# Substitutions in a minibinder against a Bacteroidales DUF5640 domain-containing protein

Target, a DUF5640 domain-containing protein from Bacteroidales: MKNILFTLFAILILTSCSKDEEDWTELNSNNIIGYWSTGIEGTHKLLSFDEDGTGSFGIYSNATPISFQMFDYKIEEGRIYIYDVYPDEKTPYYLDCKISGTTLKVETGSEAGTYKKQK

Starting minibinder, 66 residues: PARYLLVLRGIASLIDDDGDPVFERVEIRIEADFTPEQVADIPSPHIVIRKDGYVYALAFRFERLN

Predicted starting complex, target first:
Amino acid sequence: MKNILFTLFAILILTSCSKDEEDWTELNSNNIIGYWSTGIEGTHKLLSFDEDGTGSFGIYSNATPISFQMFDYKIEEGRIYIYDVYPDEKTPYYLDCKISGTTLKVETGSEAGTYKKQK
Amino acid sequence: PARYLLVLRGIASLIDDDGDPVFERVEIRIEADFTPEQVADIPSPHIVIRKDGYVYALAFRFERLN
């Protein structure tokens, strides 16, 4: 017997594994600007960053915000430092994330998710 | 009472005719006198307003001026 199909499948998997990964670029104060969303329906998240050093994070149920906060931010060594969060006060923290074109991936925390740039 | 700036900041959003979301930054600033009790007693974590097809999510903050 041979299952030439299994052999071909294994070859495809191996070649796929050698394929280039997504083209992540260094996060900076320019490429983060804008509105970023994980979706448009159901429960989804919205991050925004403005040129004035302020931003927002919201959780939406469809079009209705069910959680919303504003913050100040800085870009420090490719990370986003979040501080002065309101109205619900929070201790300053970092967002660990990476960016590729119109995709922003936040790795951990309540903001975690894969976001697409809106506009 | 003391002089404060009440700042409301947030995001206005709507779904356009093509079904795509549109977002806009909003800021409202109100200068007025408030007592310390009024400032400390503000209850809501954020404000939701629906008007003219937009949904507003607003966060507020007091900034003392004197």

The site lies mostly on the target's strands. Target Tyr35, Leu46, Pro65, Phe68 and Met70 offer hydrophobic surface, target Ser48, Asp50 and Thr54 offer polar groups, and a loop adds target Asp84, Tyr86 and Pro87. The binder meets them mainly with its own four strands.

All structures and binding effects here are computed, not measured. Each variant is built on the best design so far, called the reference, and compared with it. Residues belong to the binder unless marked as the target's.

## 1. Phe23Val and His46Gln

Phe23, on strand 2, packs against target Tyr35, Leu46 and Gln118, while the loop residue His46 rests on target Ser67 and Phe68. The pair scores far below the reference.

Val23 reaches only target Tyr35. Gln46 keeps target Ser67 but trades packing on target Phe68 for a hydrogen bond to its backbone. Losing ring contacts probably matters, though this variant cannot apportion the blame.

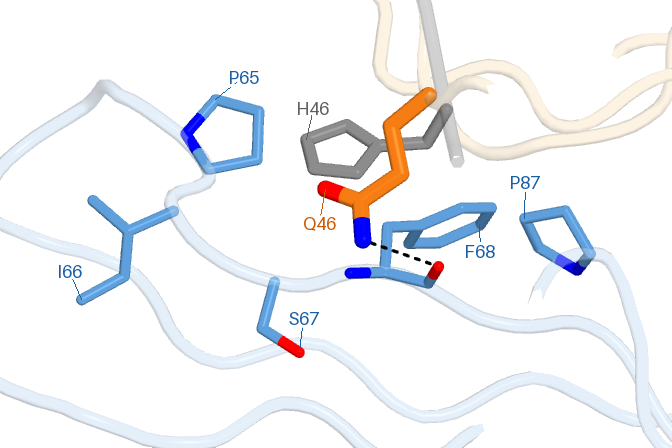
His46Gln near target Ser67 and Phe68, with the old side chain gray, the new one orange and target residues blue. Here and below, any dashes link polar atoms that lie close in one sampled model; the text counts only contacts that most of the models share.

## 2. Ala59Met

Ala59, on strand 4, sits against target Phe68, Met70, Tyr86 and Pro87. Methionine is predicted to impair binding severely. The complex cannot be modelled with confidence, perhaps because a space suited to a methyl group cannot take a long side chain.

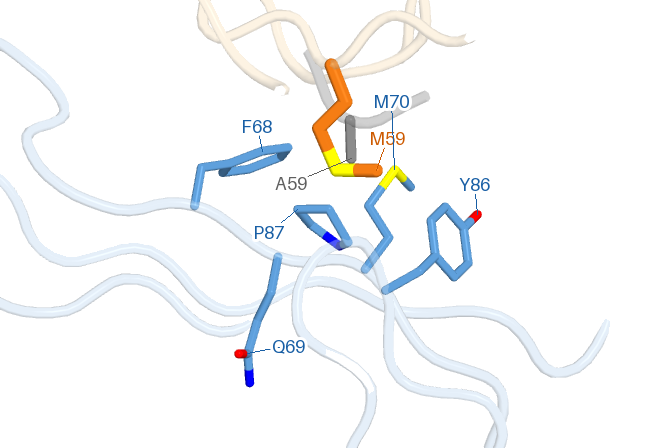
Ala59Met with target Phe68, Met70, Tyr86 and Pro87.

## 3. Glu24Gln

Glu24, on strand 2, only grazes target Tyr35. The variant scores level with the reference and is not kept. Gln24 is just as peripheral, suggesting that the charge here matters little.

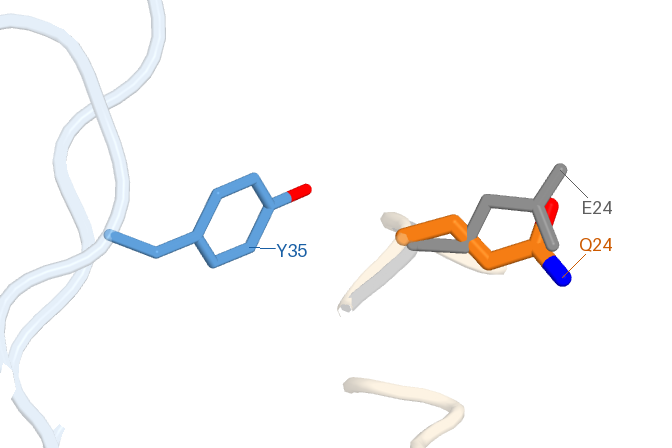
Glu24Gln beside target Tyr35.

## 4. Leu58Lys

Leu58, on strand 4, has marginal contact with target Phe68. Lysine is expected to hurt badly. No reliable binding arrangement emerges, and so slight a contact does not explain why. Since strand side chains alternate faces, Leu58 may support the binder's core, where a charge would be costly.

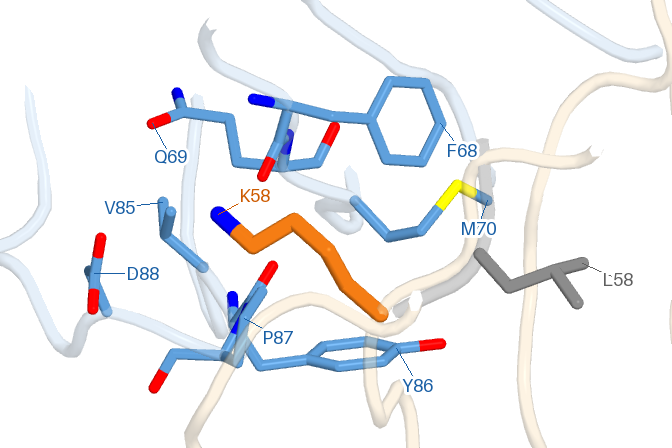
Leu58Lys laid onto the reference pose, near target Phe68, Met70 and Tyr86.

## 5. Pro45Asn and His46Phe

Pro45 brushes target Pro87 and Asp88, and its loop neighbour His46 lies against target Ser67 and Phe68. Together the substitutions score above the reference, and both are carried forward.

Phe46 spans target Pro65, Ile66, Ser67 and Phe68, whereas Asn45 hardly reaches target Pro87. Packing of Arg25 on target Asp50 and Ala59 on target Met70 is lost. The larger, more hydrophobic ring plausibly drives the gain, but it is not isolated here.

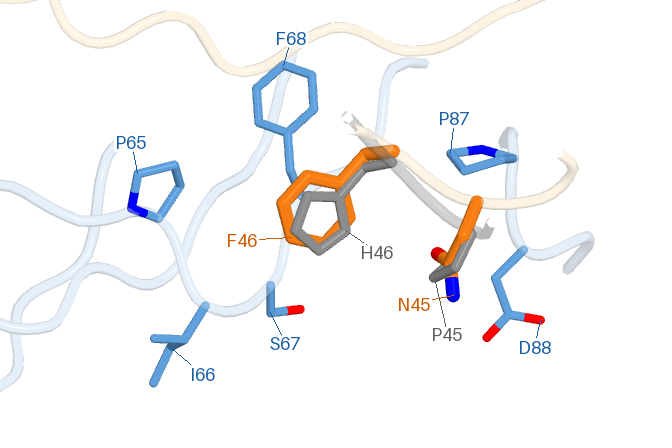
Pro45Asn and His46Phe with target Pro65 through Phe68, Pro87 and Asp88.

## 6. Phe23Val

This time Phe23, which covers target Tyr35, Leu46 and Gln118, changes alone. Valine is predicted to impair binding.

Of those partners, only target Tyr35 remains. Elsewhere, Arg9 loses a hydrogen bond to target Tyr86 and Arg25 gains one to target Ser48. Valine suits a strand but seems too short to cover this patch.

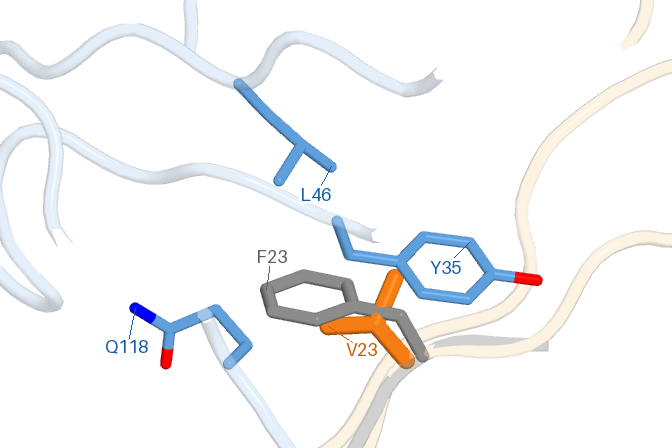
Phe23Val with target Tyr35, Leu46 and Gln118.

## 7. Pro43Gly

Pro43, in the helix, has no consistent target contact. Glycine is expected to help, and this variant becomes the reference.

Gly43 merely skims target Pro87. Arg25 exchanges a salt bridge with target Asp50 for packing and gains a hydrogen bond to target Ser48, while Ala59 leaves target Pro87. These shifts offer no clear explanation; a freer backbone may let the following loop settle better.

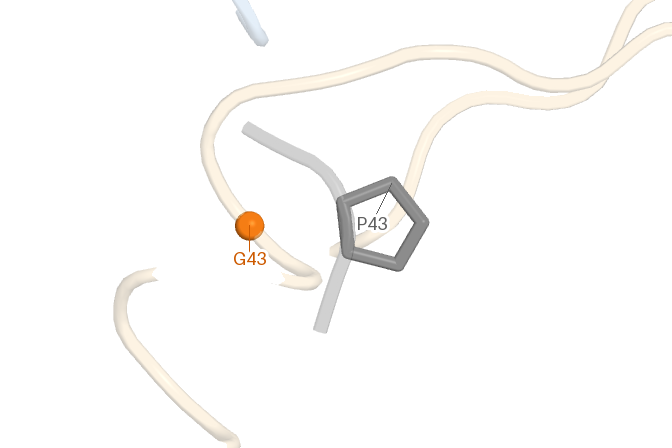
Pro43Gly, with the previous binder laid onto the new pose.

## 8. Arg25His

Arg25, on strand 2, hydrogen-bonds to target Ser48 and Thr54, leans on target Asp50 and makes a backbone hydrogen bond with target Tyr35. Histidine leaves predicted binding about unchanged, so arginine stays.

His25 loses target Thr54 but keeps the other partners, adding packing and another hydrogen bond with target Tyr35. The gains probably offset the loss.

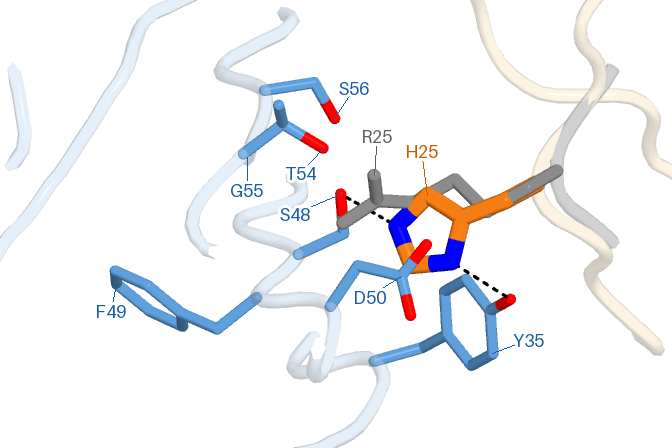
Arg25His with target Tyr35, Ser48, Asp50 and Thr54.

## 9. Phe46His

Phe46 lies along target Pro65 through Phe68. Restoring histidine, with Asn45 and Gly43 still present, scores far below the reference.

His46 touches only target Ser67 and Phe68. This isolates position 46 and supports the idea that phenylalanine's broader nonpolar contact contributes to the gain in variant 5.

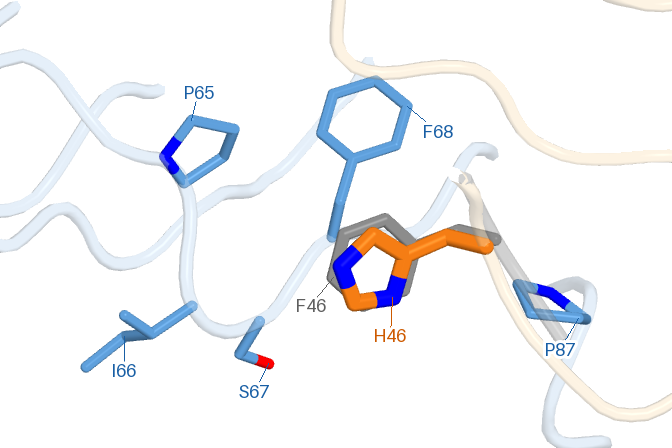
Phe46His with target Pro65, Ile66, Ser67 and Phe68.

## 10. Arg50Asn

Arg50, on strand 3, donates a hydrogen bond to target Thr64. The variant roughly ties with the reference, which stands. Asn50 finds no steady partner and Phe46 slips off target Pro65, so neither lost contact appears essential.

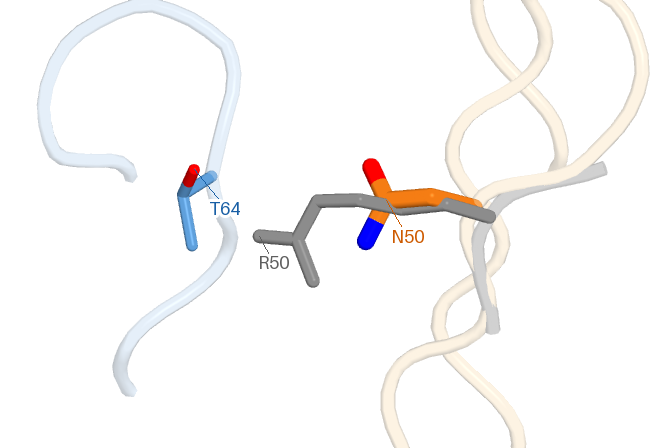
Arg50Asn beside target Thr64.

## 11. Ala59Gln

In the current reference, Ala59 nestles against target Phe68 and Tyr86. Glutamine is expected to hurt binding greatly.

Gln59 contacts target Met70 and Tyr86 but not target Phe68, and Val55 loses target Pro65. A new salt bridge from Asp16 to target Lys119 does not compensate. With both methionine and glutamine faring poorly, size is the likely problem.

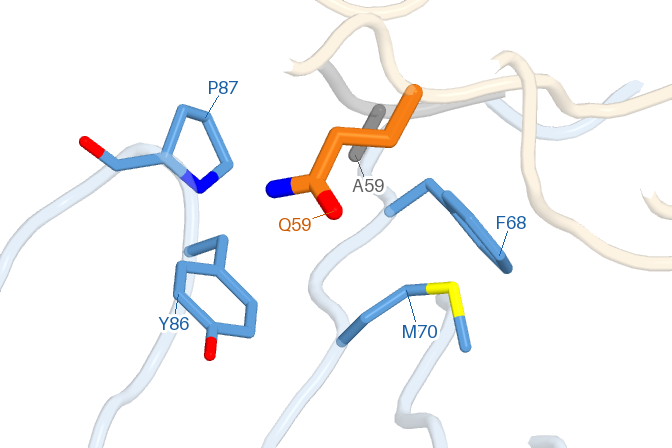
Ala59Gln with target Phe68, Met70, Tyr86 and Pro87.

## 12. Ile11Gln

Ile11, on strand 1, contacts target Tyr35 and Phe68. Glutamine makes no appreciable difference to the prediction and is not adopted.

Gln11 keeps both aromatic partners and hydrogen-bonds to target Ser56 and Tyr60. Among other shifts, Arg25 loses a hydrogen bond to target Thr54 and gains a salt bridge with target Asp50. The new bonds may only repay the cost of stripping water from the amide.

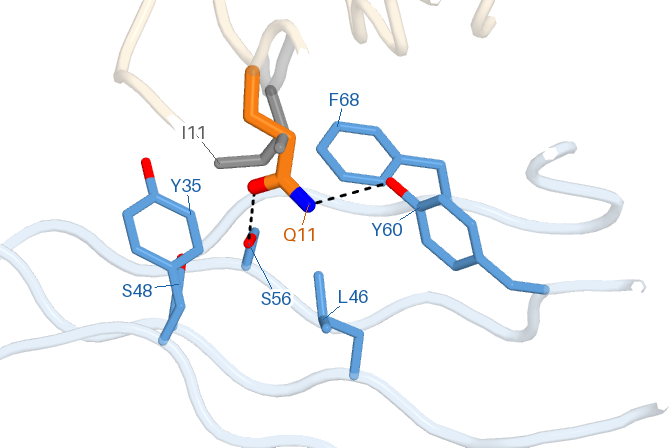
Ile11Gln with target Tyr35, Ser56, Tyr60 and Phe68.

## 13. Ile11Trp

The same isoleucine, against target Tyr35 and Phe68, now becomes tryptophan. This scores far below the reference.

Trp11 retains only target Phe68. Pro21 loses target Ile40, Phe23 loses target Gln118, and Arg25 loses its backbone bond with target Tyr35. Although Val7 and Arg9 gain contacts, the bulky indole seems to pry strand 2 away.

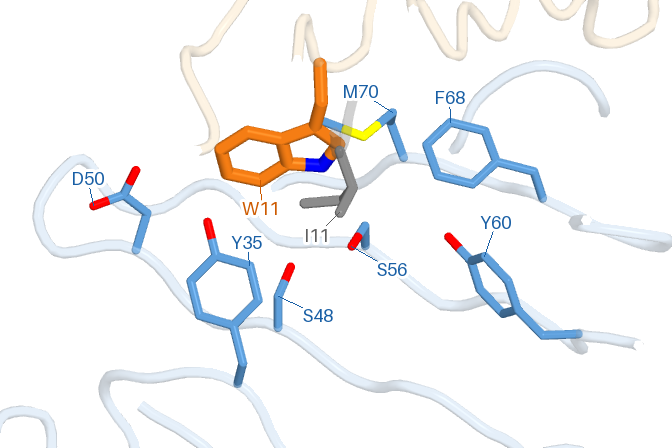
Ile11Trp with target Tyr35, Tyr60, Phe68 and Met70.

## 14. Arg61Ser

Arg61, on strand 4, rests against target Tyr86. Serine scores about the same, leaving the reference in place. Ser61 still touches that ring, so a long, charged side chain seems unnecessary in this background.

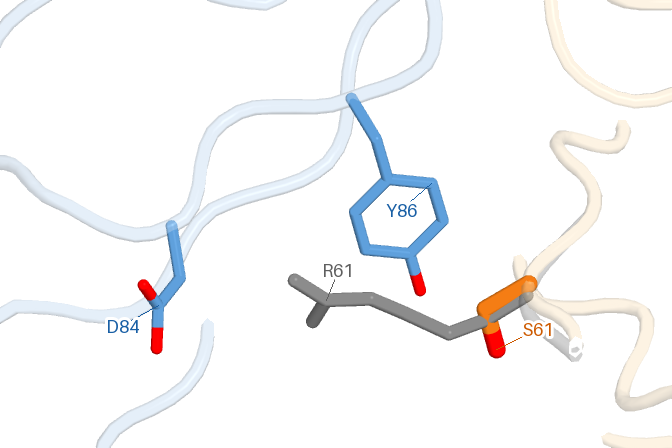
Arg61Ser with target Asp84 and Tyr86.

## 15. Glu24Val

Glu24 remains at the fringe of target Tyr35. Valine is expected neither to help nor to hurt, and is not retained. It makes the same faint contact, while Arg61 gains a hydrogen bond to the backbone of target Asp84. Position 24 again looks tolerant.

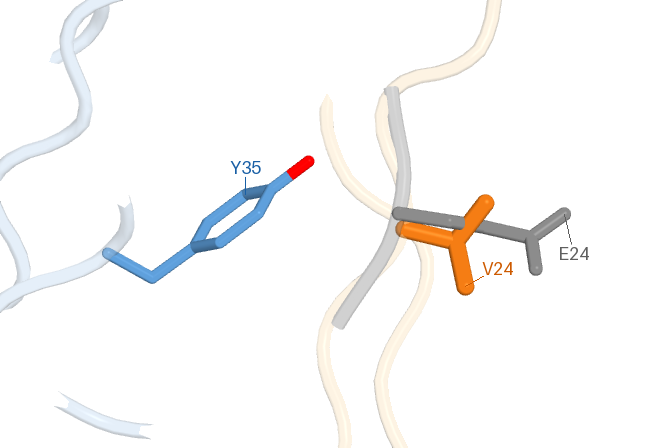
Glu24Val beside target Tyr35.

## 16. Arg25Thr and Phe46Ile

Arg25 engages target Tyr35, Ser48, Asp50 and Thr54, and Phe46 covers target Pro65 through Phe68. The combination is predicted to impair binding.

Thr25 hydrogen-bonds to target Tyr35 and Asp50 but loses target Ser48 and Thr54, while Arg9 picks up target Asp50, Asp52 and Thr54. Ile46 touches only target Phe68 and Pro87. Variant 9 makes the missing phenyl ring a suspect, though either substitution could contribute.

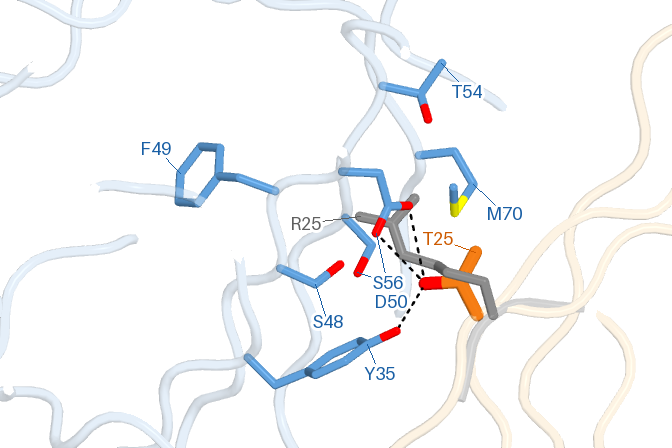
Arg25Thr with target Tyr35, Ser48, Asp50 and Thr54.

## 17. Phe60Pro

Phe60, on strand 4, scarcely meets target Tyr86. Proline is predicted to improve binding and joins the reference.

Pro60 packs against target Pro87, Ala59 regains target Met70, and Arg61 forms a salt bridge with target Asp84. Proline often disrupts strands, but here its constrained backbone may shape this stretch to fit the target's loop.

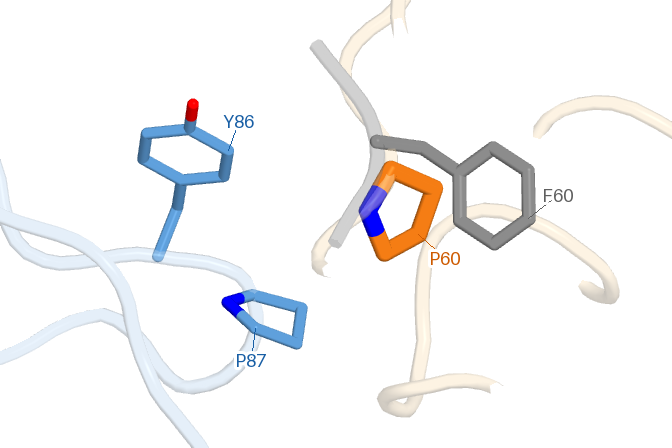
Phe60Pro with target Tyr86 and Pro87.

## 18. Arg25Leu and Arg50Asp

Arg25 hydrogen-bonds to target Ser48 and Thr54, and Arg50 to target Thr64. Replacing both scores far below the reference.

Leu25 keeps the backbone bond with target Tyr35 and lies against target Tyr35 and Asp50, but its side chain cannot hydrogen-bond. The binder's new Asp50 has no steady partner, and Phe46 loses target Pro65 and Ile66. Covering polar groups with leucine, or adding negative charge against an acidic target, could each be responsible.

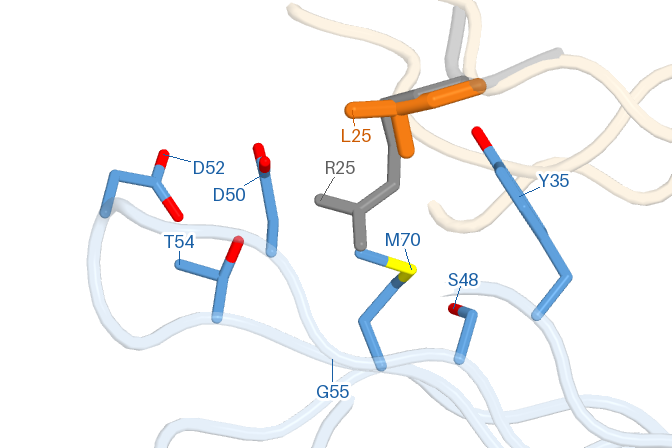
Arg25Leu with target Tyr35, Ser48, Asp50 and Thr54.

## The final design and what the target wants

The best design is variant 17, which carries Pro43Gly, Pro45Asn, His46Phe and Phe60Pro. It scores far above the start, and its interface is modelled with confidence.

Final sequence: PARYLLVLRGIASLIDDDGDPVFERVEIRIEADFTPEQVADIGSNFIVIRKDGYVYALAPRFERLN

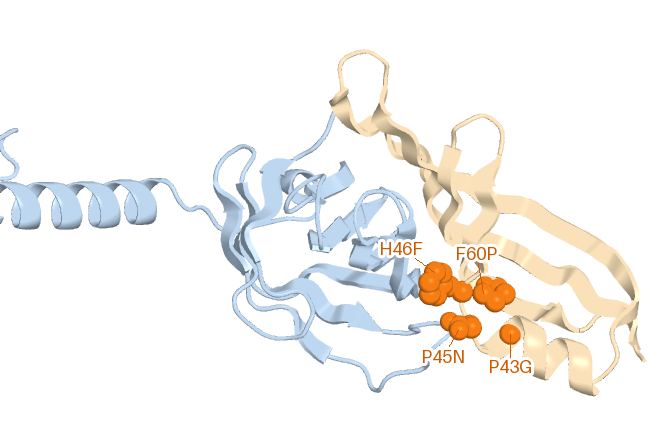
The final complex, with the target pale blue, the binder pale orange and side chains that differ from the start as orange spheres.

The predictions favor phenylalanine at binder position 23, over target Tyr35, Leu46 and Gln118, and at 46, along target Pro65 through Phe68. They favor a small residue, alanine, at 59 and a medium one, isoleucine or glutamine, at 11. At 25, arginine and histidine both suit the polar patch around target Ser48. Gly43 and Pro60 are expected to help, probably through backbone shape, while the contribution of Asn45 is unresolved.

Positions 24, 50 and 61 tolerate the single substitutions tried. The predictions argue against longer side chains at 59, tryptophan at 11, lysine at 58, giving up either key phenylalanine, and combining leucine at 25 with aspartate at 50.